User: The target is a DUF4437 domain-containing protein from Pseudomonadota.

Target sequence: MGAMNYVSLVAGLALSLTVSGVYGADDLPSGAVRITPKELKWGPGRLPGQELAPLLGDGTKPGPYVQRVKFPANYTAQAHSHPEDRTYTVISGTWYVGYGDKLDPAKLKALPAGSFHTEPANVSHFVVTKKEGAIVQISGTGPTATKFVDPAHAPKK

Starting minibinder: NKEERERKKEQLEYKRKNFKDLEKQFQEMLKKDPNPDPKKVEDMKDVMISMLLRMEQIMKELQ

The two are predicted to dock like this:
């Protein structure tokens, strides 16, 4: 009598677990993201010479976003700011970042792969890459924008 | 491919302007302090060299 009840419960649980598998090769729960580096969709970045690959959301629209930006070797971004708080993780290469309203090479700090830094809303900063270039992963809440401290440093369109 | 070449020419002009602005900033720093910190001078020159290398790479891509 008791053994038949346990067998029925076990069979029901086993069937339920096999039928309700939430994570398959082609299945993700709503809102879940799981991306390998090869699956990244690289396109033109927000500044000339950069590339950008989205991971979550779209930084041009309201809501959370995560993206990677690839900076070529020997790239310089003049002092600028963003309207939203940002976090940065350095994925590869070396990221040289400083804070201030004017590019000041003496204020740059070298951030190798694995490093972390932030850009609080409207805080001006500037960036250099050297021989290695850099890939950084950026998170924030959009919409994002880029405002150069000196408008003459803004690229065309 | 013609549009890509034009974008690279615009990128090169943009980088030249950025270099000239940093060079001017360097000259103003030297005017204000005739004995500047050698580390600041080295850092300035290093970024200026980096800018020149980037412009050289863009010029190679236009050839």
């Amino acid at each position: 009598m008791g053994a038949m009840n346990y067998v029925s419960l076990v069979a029901g649980l086993a069937l339920s677990l096999t039928v309700s598998g939430v994570y398959g090769a082609d299945d993700l729960p709503s809102g879940a993201v799981r991306i390998t580096p090869k699956e990244l969709k690289w396109g033109p970045g927000r500044l000339p010479g950069q590339e950008l690959a989205p991971l979550l959301g779209d930084g041009t629209k309201p809501g959370p976003y995560v993206q990677r930006v690839k900076f070529p070797a020997n790239y310089t971004a003049q002092a600028h700011s963003h309207p939203e708080d940002r976090t940065y993780t350095v994925i590869s290469g070396t990221w040289y970042v400083g804070y201030g309203d004017k590019l000041d090479p003496a204020k740059l700090k070298a951030l190798p792969a694995g490093s972390f830094h932030t850009e609080p809303a409207n805080v001006s900063h500037f960036v250099v890459t050297k021989k290695e270039g850099a890939i950084v992963q950026i998170s924030g809440t959009g919409p994002t924008a880029t405002k150069f401290v000196d408008p003459a440093h803004a690229p065309k369109k | 491919n013609k549009e890509e070449r034009e974008r690279k020419k615009e990128q090169l002009e943009y980088k030249r302007k950025n270099f000239k602005d940093l060079e001017k900033q360097f000259q103003e720093m030297l005017k204000k302090d005739p004995n500047p910190d050698p580390k600041k001078v080295e850092d300035m020159k290093d970024v200026m060299i980096s800018m020149l290398l980037r412009m050289e790479q863009i010029m190679k891509e236009l050839q």

All structures and binding outcomes here are computed predictions, not measurements.

In the binder's first helix, Lys17 grazes the target's Ala152; in its second, Asp46 forms a salt bridge with the target's Lys130. Is K17S/D46N predicted to help or hurt?

Advisor: It is predicted to hurt badly. Neither new residue holds a steady contact. Losing the charge pair may contribute, though the two mutations cannot be separated. The starting design remains the reference.

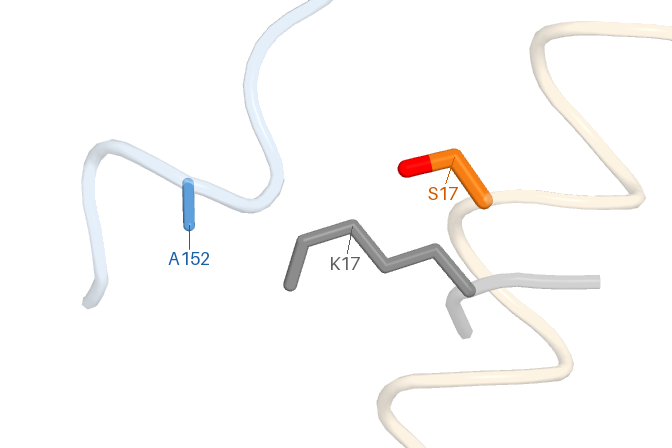
K17S near the target's Ala152, with the old side chain gray, the new one orange and the target blue. In every panel, a dashed line is a polar contact in that particular model; a bond that most other predictions lack is treated as absent in the text.

User: Ser50 hydrogen-bonds to the target's Asn74 and Thr129 backbone, and Leu53 rests against Asn74. Is modelled binding stronger or weaker with S50L/L53M?

Advisor: Weaker in the model. Met53 still meets Asn74, while Leu50 lies against the target's Asn74 and Lys130 without serine's hydrogen bonds, a possible cost.

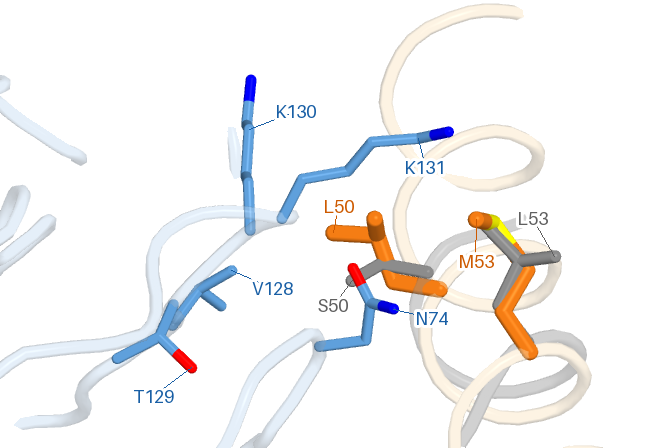
S50L/L53M with the target's Asn74, Thr129 and Lys130.

User: Arg54 lies against the target's Pro72 and Asn74, and Lys17 brushes its Ala152. Is K17E/R54Q likely to make the binder stickier?

Advisor: No, it is predicted to be far less sticky. No reliable binding pose emerges, so there are no new contacts to explain why.

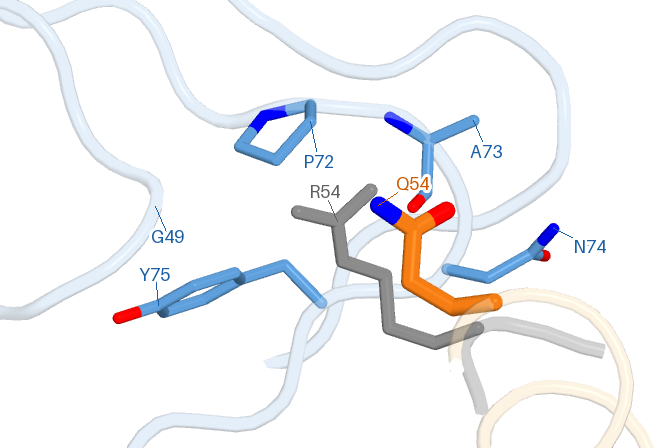
R54Q with the target's Pro72, Asn74 and Tyr75.

User: Is K17R/R54K, at those same positions, likely to be harmful to binding?

Advisor: Yes, likely very harmful, again without a trustworthy pose. Both charges are preserved, so arginine's reach or flat tip may matter at 54, although Arg17 could also be responsible.

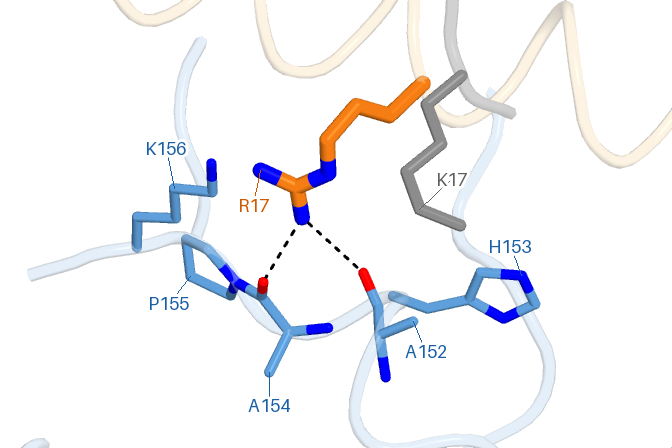
K17R with the target's Ala152 through Lys156.

User: Lys15 only skims the target's Tyr75 and Thr76, while Asp43 sits against its Pro105 and Ala106. Should K15Q/D43A help or hurt?

Advisor: It is predicted to help, and this mutant becomes the reference. Gln15 hydrogen-bonds to the target's Thr76 backbone, as does the binder's Asn18 now. Ala43 keeps both contacts, plausibly suiting that nonpolar patch better than a charge. Either mutation could supply the gain.

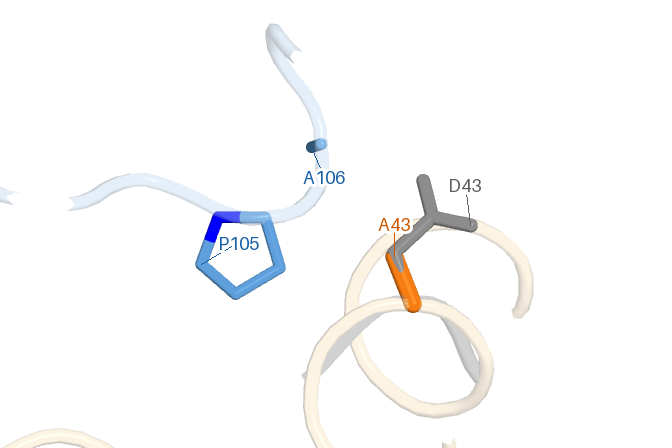
D43A with the target's Pro105 and Ala106.

User: Asp21 hydrogen-bonds to the target's His153, and Val47 touches its Pro105 and Val128. Is binding expected to be stronger or weaker with D21Y/V47A?

Advisor: Neither; the prediction is about equal, so the reference stays. Tyr21 leans on His153 without the hydrogen bond, and Ala47 reaches only Pro105. New bonds from the binder's Tyr14 and Lys17 to the target's backbone may offset the losses.

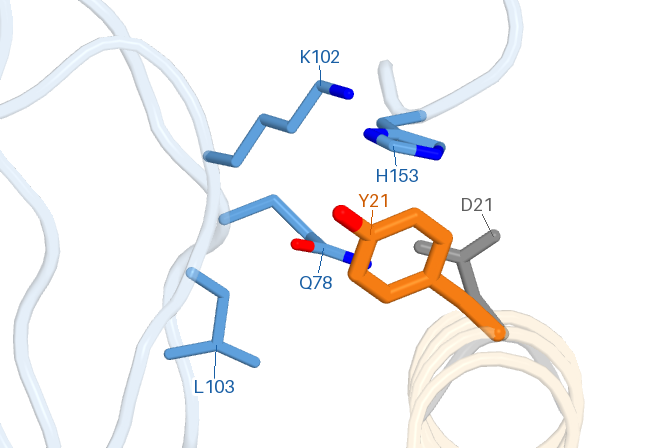
D21Y with the target's Gln78, Leu103 and His153.

User: Ala43 covers the target's Pro105 and Ala106. Arg54 now touches its Pro72, Asn74 and Tyr75 and bonds to its Ala73 backbone. Is A43G/R54I likely to make the binder stickier?

Advisor: No, likely less sticky. Gly43 hardly reaches Pro105, and Ile54 retains only Asn74 and Tyr75. Both remove contact surface, and glycine may also loosen the helix.

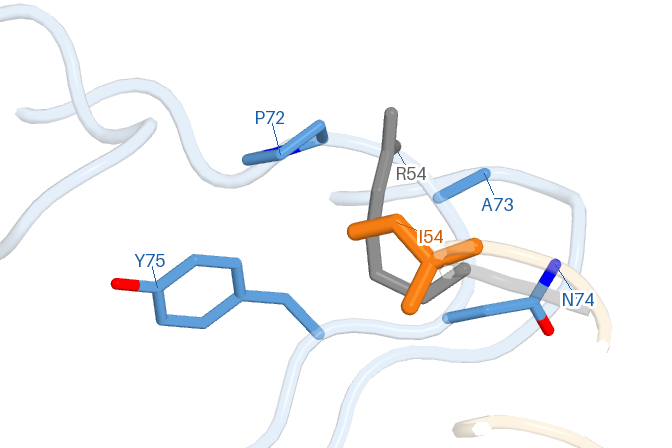
R54I with the target's Pro72, Ala73, Asn74 and Tyr75.

User: Met44 rests on the target's Pro105, and Ser50 bonds to its Asn74 and Thr129. Is M44K/S50L likely to be harmful to binding?

Advisor: No, likely neutral, and it is not kept. Lys44 still meets Pro105, presumably through its hydrocarbon stem. Leu50 again trades hydrogen bonds for contact with the target's Asn74 and Lys130, so those bonds appear dispensable in this combination.

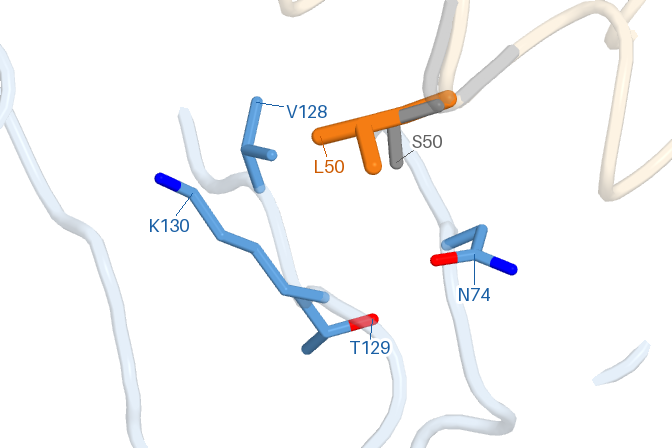
S50L with the target's Asn74, Thr129 and Lys130.

User: Leu22 nestles against the target's Leu103 and Pro105, while Asp46 currently just grazes its Lys130. Is L22F/D46P predicted to help or hurt?

Advisor: The prediction is that it hurts. Both new residues keep similar contacts, but the binder's Asn18 and Ser50 lose hydrogen bonds to the target's Gln78 and Thr129, respectively. Proline may distort the second helix, or the phenylalanine ring may crowd its site.

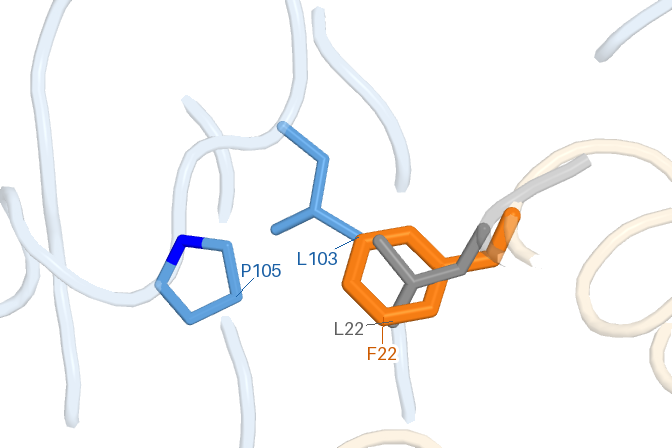
L22F with the target's Leu103 and Pro105.

User: Asp21 bonds to the target's His153, and Met55 has no lasting target contact. Stronger or weaker predicted binding for D21S/M55I?

Advisor: Stronger, by prediction, making this the new reference. Ser21 keeps the hydrogen bond, so a charge seems unnecessary there, and Ile55 remains off the interface. The binder's Glu13 gains a salt bridge to the target's Lys156, and its Tyr14 bonds to the target's Thr76 backbone. Which mutation is responsible is unclear.

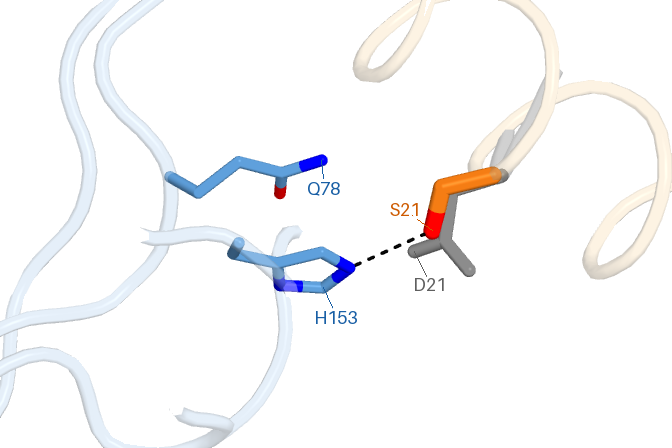
D21S with the target's Gln78 and His153.

User: Gln11 lies against the target's Pro48, Gly49 and Tyr75, and Lys17 now bonds to its backbone at Ala152 and Ala154. Is Q11E/K17E likely to make the binder stickier?

Advisor: Yes, likely stickier, and it becomes the reference. Glu11 keeps the same neighbours, Glu17 has no steady contact, and Glu13 loses its salt bridge, so contacts do not explain the gain. Added negative charge might suit the target's nearby Lys156 and Lys157. The result also casts suspicion on R54Q in the earlier K17E/R54Q mutant, though the background differs.

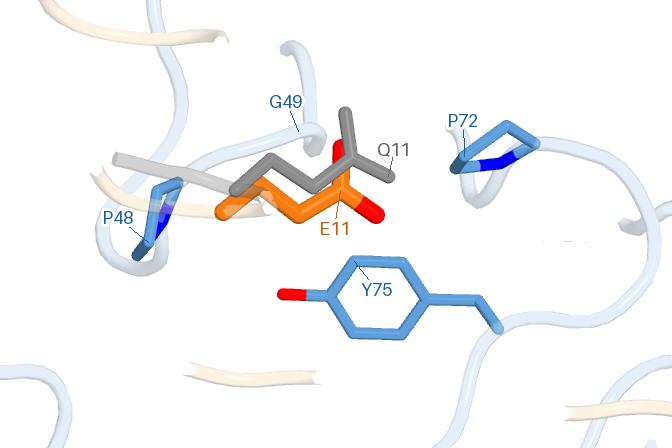
Q11E with the target's Pro48, Gly49 and Tyr75.

User: Gln15 bonds to the backbone of the target's Thr76, and Met51 rests on that same residue. Is Q15M/M51A likely to be harmful to binding?

Advisor: Yes, likely harmful. Met15 touches the target's Tyr75 but lacks glutamine's hydrogen bond, and Ala51 scarcely reaches Thr76. The binder's Tyr14 also loses its bonds to the target's backbone, suggesting a looser hold on this loop.

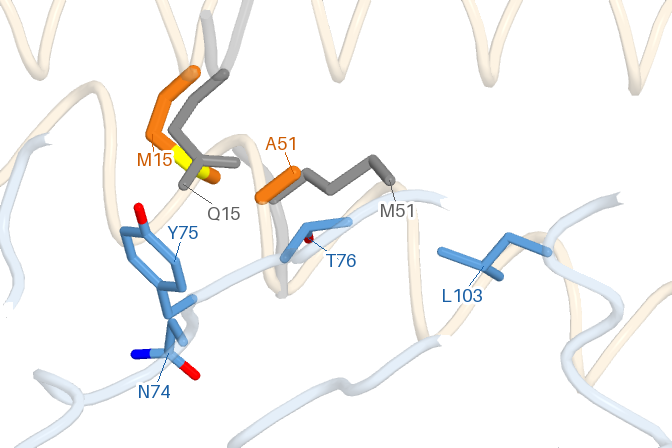
Q15M/M51A with the target's Asn74, Tyr75 and Thr76.

User: Leu22 contacts the target's Leu103 and Pro105, and Met51 its Thr76. Should L22I/M51Y help or hurt?

Advisor: It is expected to hurt. Ile22 loses Pro105. Tyr51 keeps Thr76 and adds a hydrogen bond to the target's Gln78, but the binder's Glu11 and Tyr14 lose contact with the target's Tyr75. The altered shapes may shift the first helix.

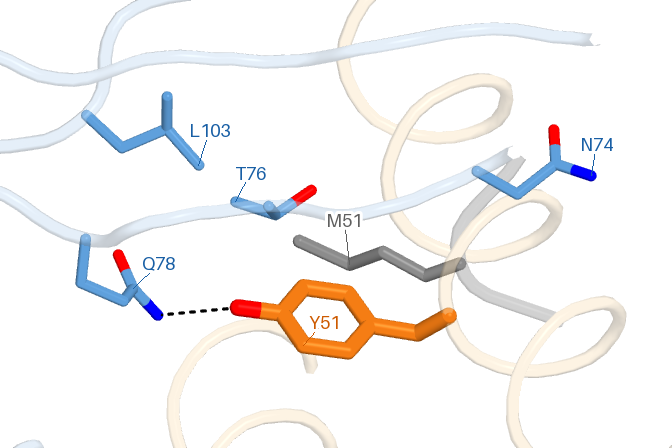
M51Y with the target's Thr76, Gln78 and Leu103.

User: With Leu22 still on the target's Leu103 and Pro105, and Leu53 on its Asn74, is modelled binding stronger or weaker for L22K/L53Y?

Advisor: Much weaker in the model. Tyr53 keeps Asn74. Lys22 touches Leu103 and bonds to its backbone but loses Pro105, and the binder's Gln15 loses its bond to the target's Thr76. A charge probably suits this greasy patch poorly, though Tyr53 may share the blame.

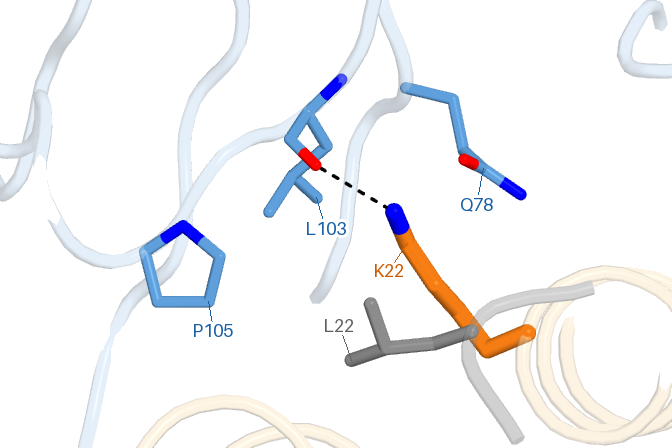
L22K with the target's Leu103 and Pro105.

User: Asn18 bonds to the target's Gln78 and Thr76 backbone, and Ser50 to its Asn74 and Thr129. Is N18H/S50L likely to make the binder stickier?

Advisor: No, likely less sticky. His18 contacts the target's Gln78 and His153 but gives up Thr76, while Leu50 again lies against its Asn74 and Lys130. Since S50L was tolerated alongside M44K, the bulkier histidine is the likelier cause, though it is not isolated.

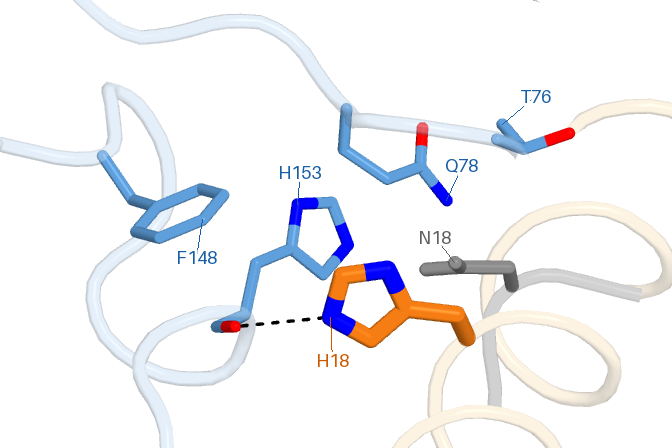
N18H with the target's Thr76, Gln78 and His153.

User: Glu13 now only brushes the target's Lys156, and Ser50 retains its bonds to the target's Asn74 and Thr129. Is E13R/S50D likely to be harmful to binding?

Advisor: No, likely neutral, so the reference stands. Arg13 bonds to the target's backbone at Lys156 and Lys157. Asp50 keeps the Asn74 bond and exchanges Thr129 for a salt bridge with the target's Lys130. Gains and losses may simply balance.

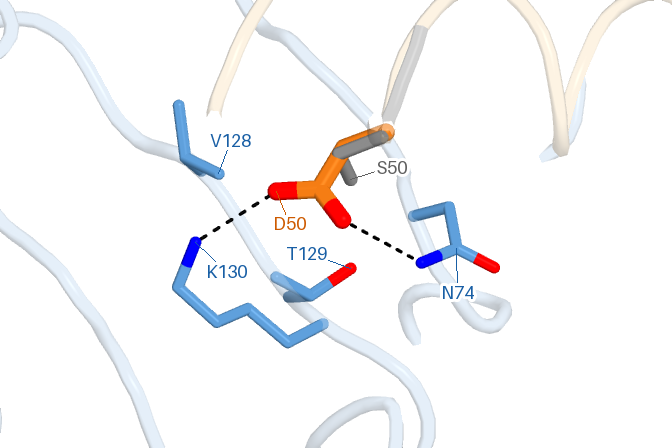
S50D with the target's Asn74, Thr129 and Lys130.

User: Which design comes out best, and what does this target want?

Advisor: The best carries Q11E/K15Q/K17E/D21S/D43A/M55I and is predicted to bind far better than the start, with a confidently modelled interface.

Final sequence: NKEERERKKEELEYQRENFKSLEKQFQEMLKKDPNPDPKKVEAMKDVMISMLLRIEQIMKELQ

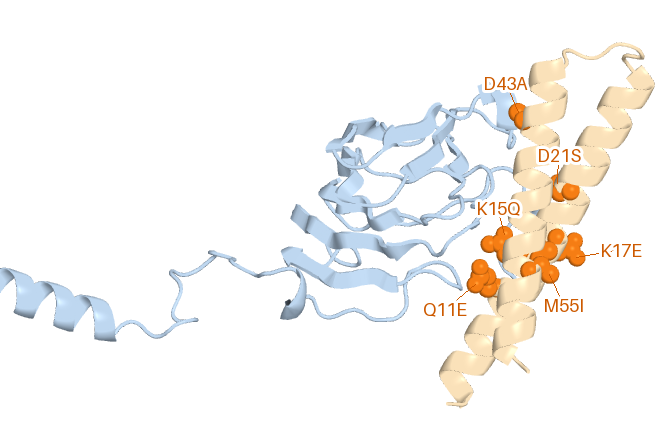
The whole final complex, with the target pale blue, the binder pale orange and the changed side chains as orange spheres.

Since mutations came in pairs, preferences at single positions are inferences. On the binder's first helix, the predictions favor Tyr14, Gln15 and Asn18 hydrogen-bonding to the target's Thr76 and Gln78, and a small polar Ser21 beside its His153. They also favor glutamates at 11 and 17 together, and leucine at 22 against the target's Leu103 and Pro105.

On the second helix, they favor a small nonpolar Ala43 on the target's Pro105 and Ala106, Met51 on its Thr76, and Arg54 along its Pro72 and Asn74. Asp46 pairs with the target's Lys130, while positions 44, 47 and 50 allow some variation. The predictions argue against replacing Leu22, Met51 or Arg54, enlarging Asn18, or putting glycine or proline into this helix.